Side-chain swaps in an antibody Fv against initiation factor IF-1

The target is IF-1, a small translation initiation factor, from an Acidobacteriota bacterium. Its site spans several strands and adjoining loops, mixing arginines and a lysine with hydrophobic patches. All structures and binding outcomes here come from computation, and none has been checked by experiment.

Target sequence: MSGADDAYLGVVVEQLPDALFAVRLDDSNRRIVAHVDGSPRRNFVRLLPGDRVTVELTTQNRKRGRITRRGSGA

Starting Fv: VH: EVKLEESGAELVRPGASVTLSCAASGYTFADHAMHWVKQPPVGGLEWIGTLDPKYDYIAYNQNFKGRATLTADKSSSTAYMELRSLTSEDSAVYYCTREQLYKIGGDVSFALDYWGQGTSVTVSS VL: DIQMTQSPSSLSASLGGKVTITCQSSQDISDDIGWYQHKPGKGPRLLIHYASRLQPDIPSRFSGSGSGRDYSFSISNLEPEDTATYYCLQELEGPLTFGAGTKLELK

This is the structural model for those sequences.
């Protein structure tokens, strides 16, 4: 948790194979590949292009991340 | 046949504003972000900003923030850039260019795959 | 901001020859680099994206390579139409930044 303090807002721009998503990060304009957090409390609602998300990026590869929240204000 | 047709040359006075247009055809306008790039008479290319008309996303180079405004009209498939408070340093050729997303071996990237012919702006007293 | 250092600033080469242009980024850009050709009176033309991926309709005599911070672009079997200015562009994050350009002239 504390080692992954890098949370970024973005928008889903495309669904990818293997339950991955292309996300555009708001501030940096980076394109990253993210998967949905498997936590039961976060939900299992299918993400669609245009959905706003919060992403935590990995420390080893800043073009990979985990979607931790969805919806506006995510 | 993707085409980006930019508006004609502008001769303007210092302190004025100018609005440049970029009419797109040959693709679904809303599916691609549009970028604007400056080429001064001497020196290289400088990115101004981007507008994604589908998601209403806009980003500016800090050097142009507060003086440049990007807009788009989806019904006419036209992107616009307004530059305000012009000085001689704004004399340049300005390009619009289309963003294309690429999916590459589990990665995503983008590039600027089509460009307009450029609009010359000359700021003189 | 990511700085792109492009070399050389100009070069002259013979028809049928080969040239190589380099760009070094100030940080790892994860192959998010494009190579563009610019001729007077026209808009730039994208040749290569993602460091090495050739655009459709671009001849295979154009090539790109590299990783991390160090990238190269080559033109082999030079033709008269290759006279132009060439730019690299880092496409990882805003502000997007270009190399200073390389003016290529054929003898």
């Amino acid at each position: 948790m504390s080692g992954a303090d890098d949370a970024y807002l973005g928008v889903v721009v495309e669904q990818l194979p293997d339950a991955l998503f292309a996300v555009r990060l708001d501030d940096s304009n980076r394109r990253i590949v993210a998967h949905v957090d498997g936590s039961p409390r976060r939900n299992f609602v299918r993400l669609l292009p245009g959905d706003r998300v919060t992403v935590e990026l990995t420390t080893q590869n800043r073009k990979r991340g985990r979607i931790t929240r969805r919806g506006s204000g995510a | 046949e993707v085409k980006l047709e930019e508006s004609g040359a502008e001769l303007v006075r210092p302190g004025a504003s100018v609005t440049l247009s970029c009419a797109a055809s040959g693709y679904t306008f809303a599916d691609h972000a549009m970028h604007w790039v400056k080429q001064p008479p001497v020196g290289g290319l400088e990115w101004i900003g981007t507008l994604d008309p589908k998601y209403d996303y806009i980003a500016y180079n800090q050097n142009f923030k507060g003086r440049a405004t990007l807009t788009a009209d989806k019904s006419s498939s036209t992107a616009y850039m307004e530059l305000r408070s012009l000085t001689s340093e704004d004399s340049a050729v300005y390009y619009c260019t289309r963003e294309q997303l690429y999916k590459i071996g589990g990665d995503v990237s983008f590039a600027l795959d089509y460009w307009g012919q450029g609009t010359s702006v000359t700021v003189s007293s | 901001d990511i700085q792109m250092t492009q070399s050389p600033s100009s070069l002259s080469a013979s028809l049928g020859g080969k040239v190589t242009i380099t760009c070094q980024s100030s940080q790892d850009i994860s192959d998010d680099i494009g190579w563009y050709q610019h001729k007077p009176g026209k808009g730039p033309r994208l040749l290569i994206h993602y460091a090495s991926r050739l655009q459709p309709d671009i001849p295979s005599r154009f090539s790109g390579s590299g990783s991390g911070r160090d990238y190269s672009f080559s033109i082999s079997n030079l033709e008269p139409e290759d006279t132009a200015t060439y730019y690299c562009l880092q496409e990882l994050e805003g502000p997007l930044t270009f190399g200073a350009g390389t003016k290529l002239e054929l003898k």

Numbering is sequential along each chain. Every variant is built on and compared with the baseline, the best design so far.

1. Our model suggests that heavy-chain p.Tyr57Leu with p.Glu99Gln greatly hinders recognition of the target. In the baseline, Tyr57 lies against target Arg24, Asp26 and Asn29 and hydrogen-bonds to the Asp26 backbone, while Glu99 forms salt bridges with target Arg24 and Arg31. The variant cannot be placed reliably, and neither swap can be singled out.

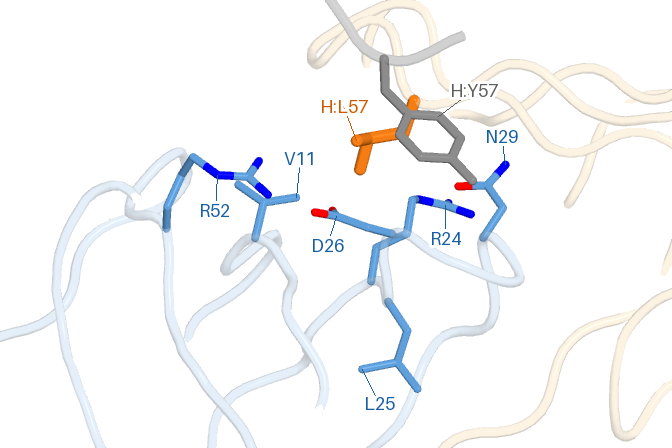
Heavy-chain p.Tyr57Leu near target Arg24, Asp26 and Asn29, with the old side chain gray, the new one orange and target residues blue. Each close-up shows one of several predicted models, with close polar atoms joined by dashes; a bond that most other predictions lack is treated as absent in the text.

2. Heavy-chain p.Ser109Leu with p.Phe110Trp is expected to weaken binding. Position 109 still only grazes target Lys63, and Trp110 meets target Arg31 as Phe did. However, heavy-chain Leu101 loses Arg31, Asp52 loses its snug fit against target Arg24, and Tyr57 shifts its hydrogen bond to the target Leu25 backbone. The added bulk may unsettle its neighbours.

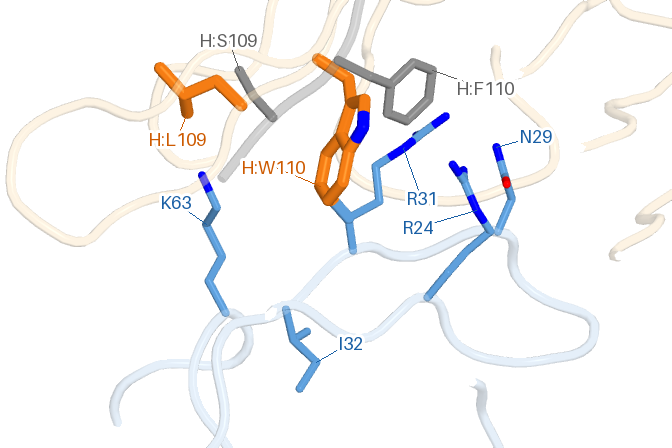
Heavy-chain p.Ser109Leu and p.Phe110Trp with target Arg31 and Lys63.

3. If this binder is edited by light-chain p.Leu92Gln, it is predicted to bind less strongly. Leu92 in CDR-L3 rests against target Arg30 and Lys63, whereas Gln only brushes Arg30. Leucine probably suits the greasy stems of these basic side chains better than an amide does.

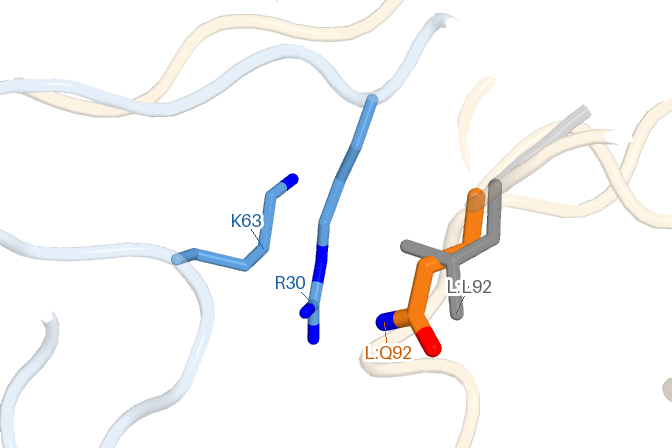
Light-chain p.Leu92Gln with target Arg30 and Lys63.

4. What happens to predicted binding with heavy-chain p.Glu99Trp is that it drops sharply. The CDR-H3 acid that paired with target Arg24 and Arg31 becomes a bulky neutral ring, and no dependable complex emerges. Lost charge, crowding or both could be responsible.

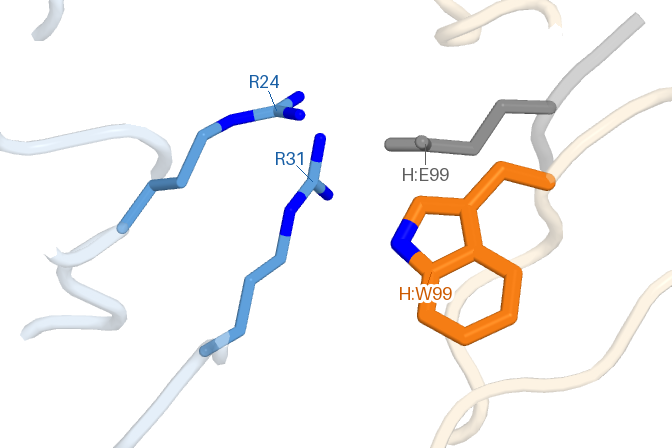
Heavy-chain p.Glu99Trp with target Arg24 and Arg31.

5. Consider heavy-chain p.Tyr57Trp, which tends to worsen modelled binding. Trp keeps the same target neighbours and hydrogen-bonds to Asp26, but the bond to that residue's backbone is gone, and heavy-chain Leu101 loses target Arg31. Tyrosine's hydroxyl may be better placed than the indole NH.

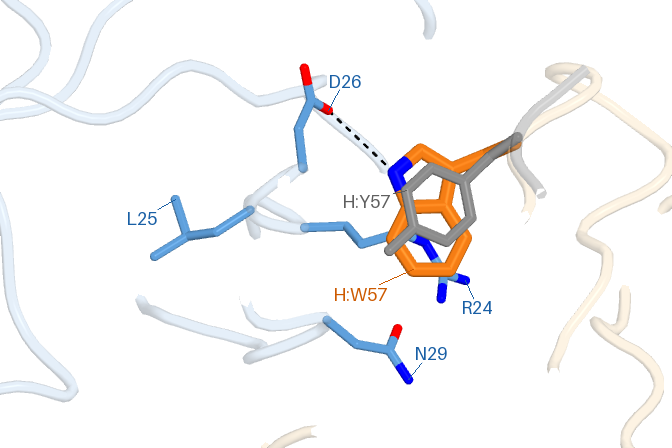
Heavy-chain p.Tyr57Trp with target Arg24, Asp26 and Asn29.

6. Computed binding after heavy-chain p.Tyr57Phe with p.Val108Ile is weaker. Phe keeps the ring contacts but has no hydroxyl for the target Asp26 backbone. Ile108 reproduces Val's contacts with target Ala22, Arg31, Ile32, Val33 and the Lys63 backbone, while heavy-chain Asp52, Leu101 and Lys103 lose some packing. The missing hydroxyl is a plausible cause, though it isn't isolated.

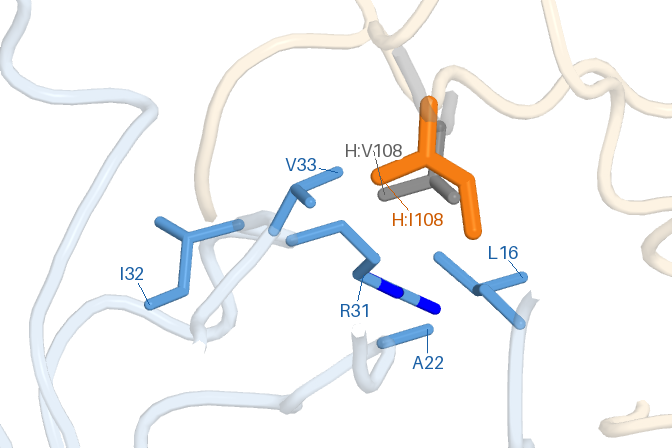
Heavy-chain p.Val108Ile with target Ala22, Arg31, Ile32 and Val33.

7. Our model suggests that light-chain p.Leu92Val hinders recognition. Valine is still hydrophobic but shorter, and may not span target Arg30 and Lys63 as leucine does. The variant's placement is too uncertain to confirm this.

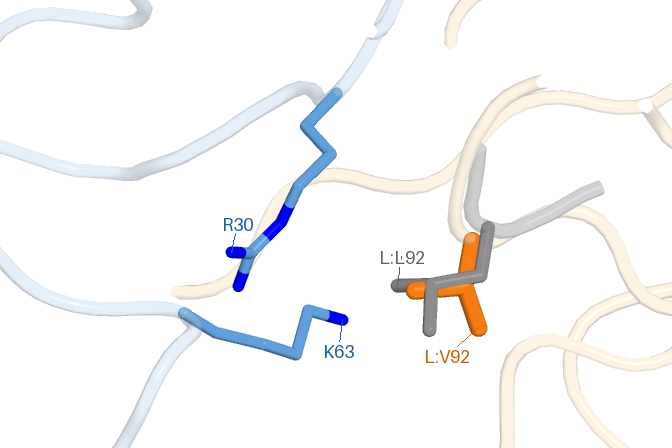
Light-chain p.Leu92Val with target Arg30 and Lys63.

8. Heavy-chain p.Asp52Glu is expected to improve binding. Asp52 in CDR-H2 pairs with target Arg24 alone, but Glu reaches Arg31 too. The extra methylene seems worth the loss of close packing against Arg24 and of heavy-chain Tyr55's contact with target Val13. This becomes the baseline.

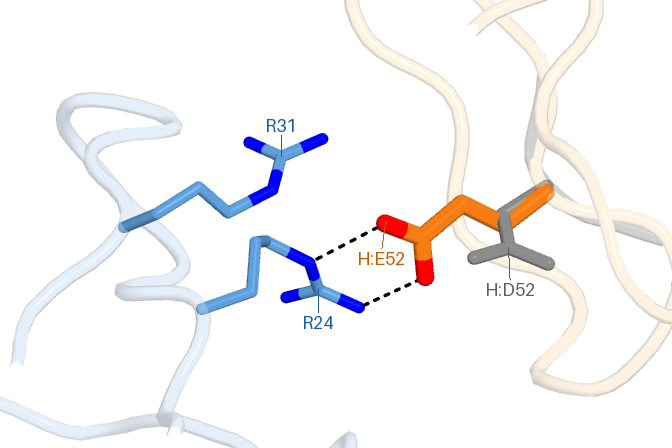
Heavy-chain p.Asp52Glu with target Arg24 and Arg31.

9. If the binder is edited by heavy-chain p.Tyr57Ser and p.Phe110Leu, it is predicted to bind far less strongly. Ser57 hydrogen-bonds to target Arg24 but gives up the ring's packing and the bond to the target Asp26 backbone. Leu110 still touches target Arg31. The contacts point toward position 57, although both swaps may contribute.

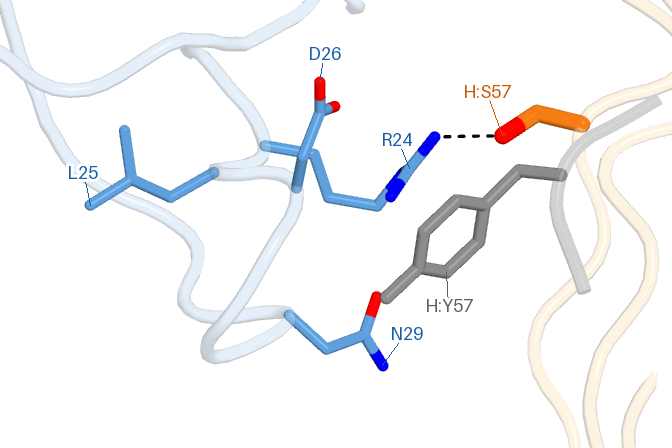
Heavy-chain p.Tyr57Ser with target Arg24, Asp26 and Asn29.

10. With light-chain p.Ser30Tyr and p.Gly94Thr, predicted binding goes up. Ser30 in CDR-L1 hardly reaches target Lys63, whereas Tyr lies along Asn61, Arg62 and Lys63. Thr94 keeps glycine's backbone hydrogen bond with target Ser28, adds a side-chain bond to that backbone and touches target Asn29. Both add contact, so they share the credit and enter the baseline together.

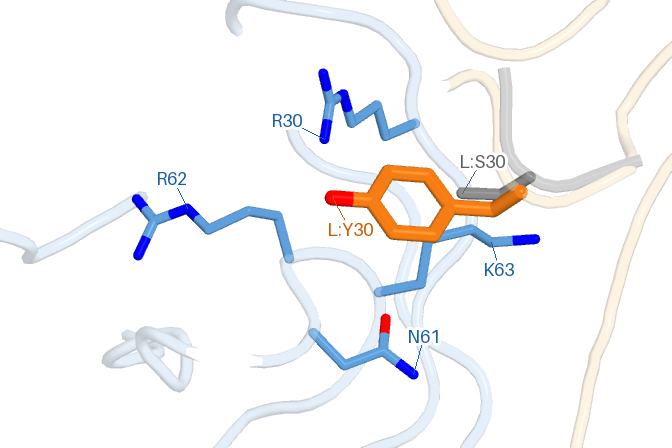
Light-chain p.Ser30Tyr with target Asn61, Arg62 and Lys63.

11. Consider light-chain p.Glu93Gln, which tends to leave modelled binding about where it is. The salt bridge to target Arg30 becomes a hydrogen bond, and contact with target Ser28 survives. A neutral polar partner apparently serves here, but the baseline keeps Glu.

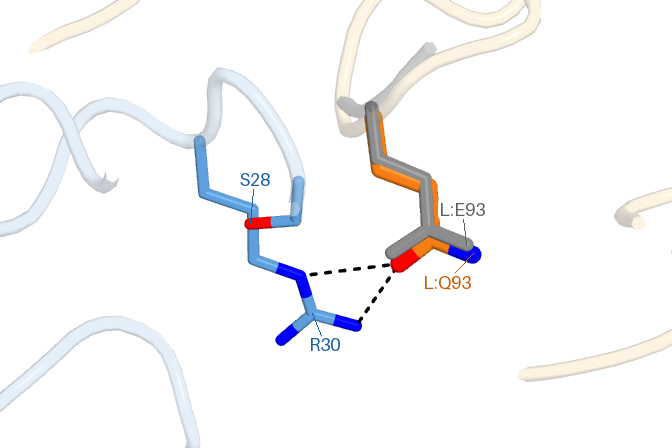
Light-chain p.Glu93Gln with target Ser28 and Arg30.

12. Computed binding after heavy-chain p.Gly106Ala with light-chain p.Tyr30Glu is much weaker. Ala106 loses glycine's backbone hydrogen bond to target Arg64. Glu30 gains a salt bridge with target Arg30 and still touches Lys63, but abandons Asn61 and Arg62. Heavy-chain Glu52 and Asp107 also lose their bridges to target Arg31 and Lys63, respectively. The new charge pair evidently cannot cover these combined losses.

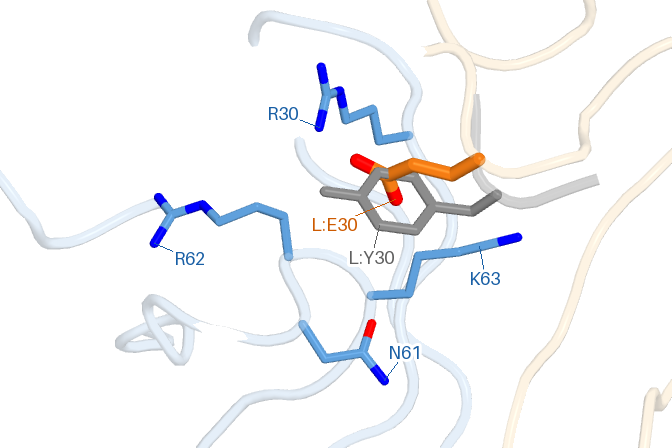
Light-chain p.Tyr30Glu with target Arg30, Asn61, Arg62 and Lys63.

13. Our model suggests that heavy-chain p.Glu52Asn with light-chain p.Tyr30Asn severely hinders recognition. Together they remove an acid bridging target Arg24 and Arg31 and the ring covering target Asn61 to Lys63. No trustworthy arrangement results, and either loss could matter.

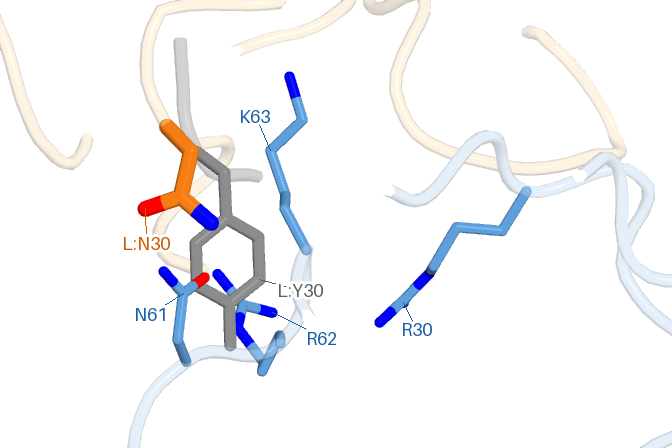
Light-chain p.Tyr30Asn with target Asn61, Arg62 and Lys63.

14. Heavy-chain p.Phe110Arg is expected to improve binding. Arg keeps Phe's contact with target Arg31 and hydrogen-bonds to both the backbone and side chain of target Asn29. Those bonds seem to outweigh having like charges close together, perhaps helped by the binder's acids around Arg31. Heavy-chain Glu52 settles against target Arg24, while Tyr57 and Val108 lose target Asn29 and Ala22, respectively. This becomes the baseline.

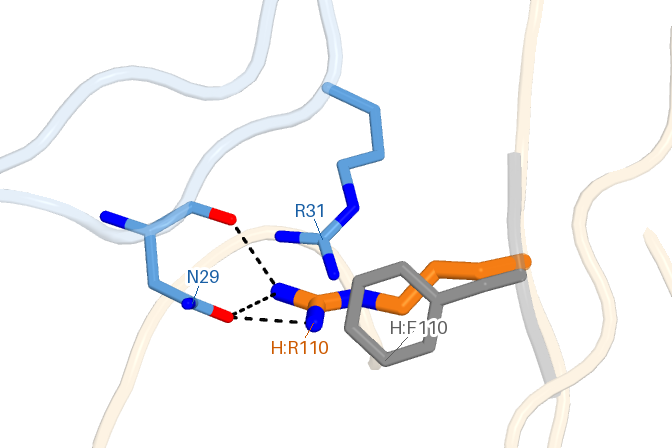
Heavy-chain p.Phe110Arg with target Asn29 and Arg31.

15. If the binder is edited by heavy-chain p.Arg110Tyr, it is predicted to bind less strongly. Tyr still touches target Arg31 and bonds to the Asn29 side chain, but misses its backbone. Heavy-chain Tyr57 and Val108 recover their contacts, yet Glu52 loses its Arg31 bridge and its packing against target Arg24. Removing the repulsion apparently does not repay those losses.

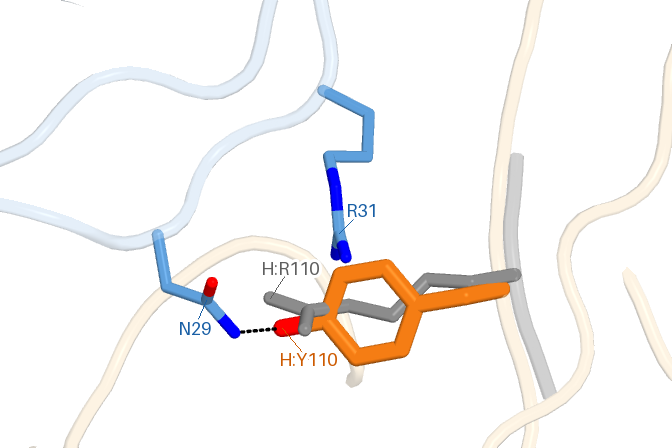
Heavy-chain p.Arg110Tyr with target Asn29 and Arg31.

16. With heavy-chain p.Tyr55Trp, predicted binding roughly stays put. The CDR-H2 ring keeps target Gly50 and trades Val11 for Pro49, while heavy-chain Glu52 gains a hydrogen bond to target Asn29. It looks like an even exchange, and Tyr stays.

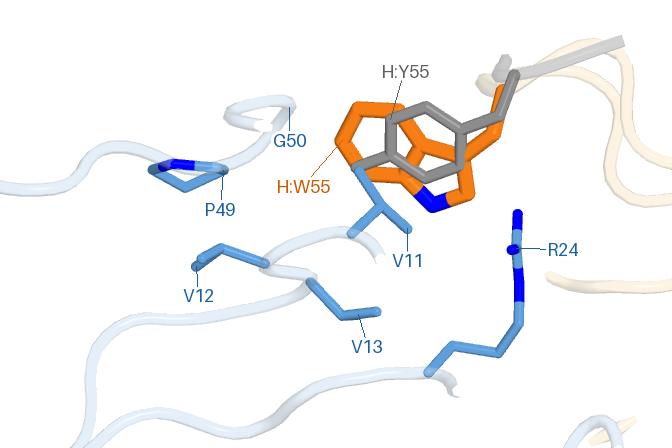
Heavy-chain p.Tyr55Trp with target Val11, Pro49 and Gly50.

17. Consider light-chain p.Glu93Pro, which tends to worsen modelled binding greatly. Glu touches target Ser28 and pairs with Arg30, whereas Pro makes no lasting contact, and heavy-chain Gly106 loses its bond to target Arg64. Since Gln is tolerated, the likelier problem is the missing polar group or a distorted CDR-L3, rather than charge alone.

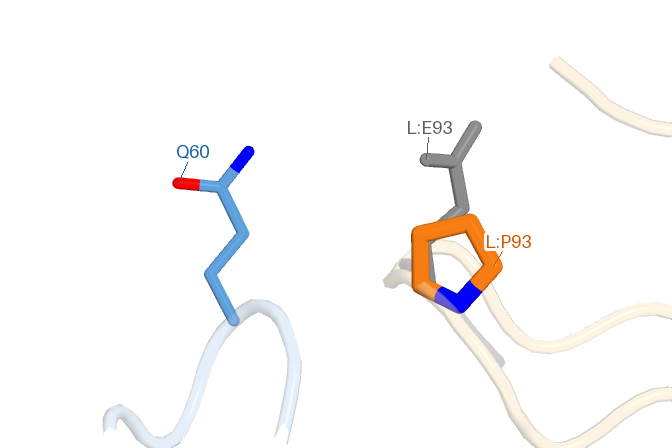
Light-chain p.Glu93Pro near target Gln60, with the old binder overlaid on the new pose.

The best design is variant 14, carrying heavy-chain p.Asp52Glu and p.Phe110Arg plus light-chain p.Ser30Tyr and p.Gly94Thr. It is predicted to bind far better than the start, with a confidently modelled interface.

Final Fv: VH: EVKLEESGAELVRPGASVTLSCAASGYTFADHAMHWVKQPPVGGLEWIGTLEPKYDYIAYNQNFKGRATLTADKSSSTAYMELRSLTSEDSAVYYCTREQLYKIGGDVSRALDYWGQGTSVTVSS VL: DIQMTQSPSSLSASLGGKVTITCQSSQDIYDDIGWYQHKPGKGPRLLIHYASRLQPDIPSRFSGSGSGRDYSFSISNLEPEDTATYYCLQELETPLTFGAGTKLELK

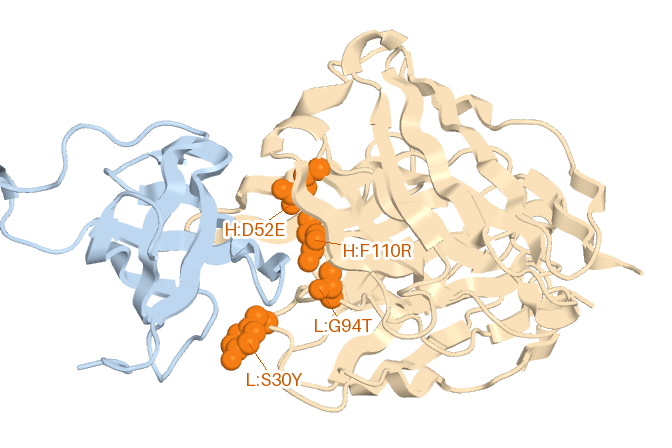
The final complex, with the target pale blue, the binder pale orange and side chains that differ from the start as orange spheres.

So what does this target want? The predictions favor glutamates at heavy-chain 52 and 99, facing the target's Arg24 and Arg31 cluster. They favor tyrosine at heavy-chain 57 for the target Asp26 backbone, and arginine at heavy-chain 110 for target Asn29. Heavy-chain 55 accepts Tyr or Trp. The retained CDR-H3 core, less thoroughly tested, sets Val108 against target Leu16, Ile32 and Val33, Lys103 against Glu14, and Gly106 and Asp107 against Arg64.

On the light chain, the predictions favor leucine at 92 against target Arg30 and Lys63, Glu or Gln at 93, and the Tyr30 and Thr94 pair covering the target's loops. They argue against proline at light-chain 93, valine or glutamine at light-chain 92, and replacing heavy-chain Tyr57 or the heavy-chain glutamates. Even on this basic surface, reach and hydrogen bonding appear to count alongside charge.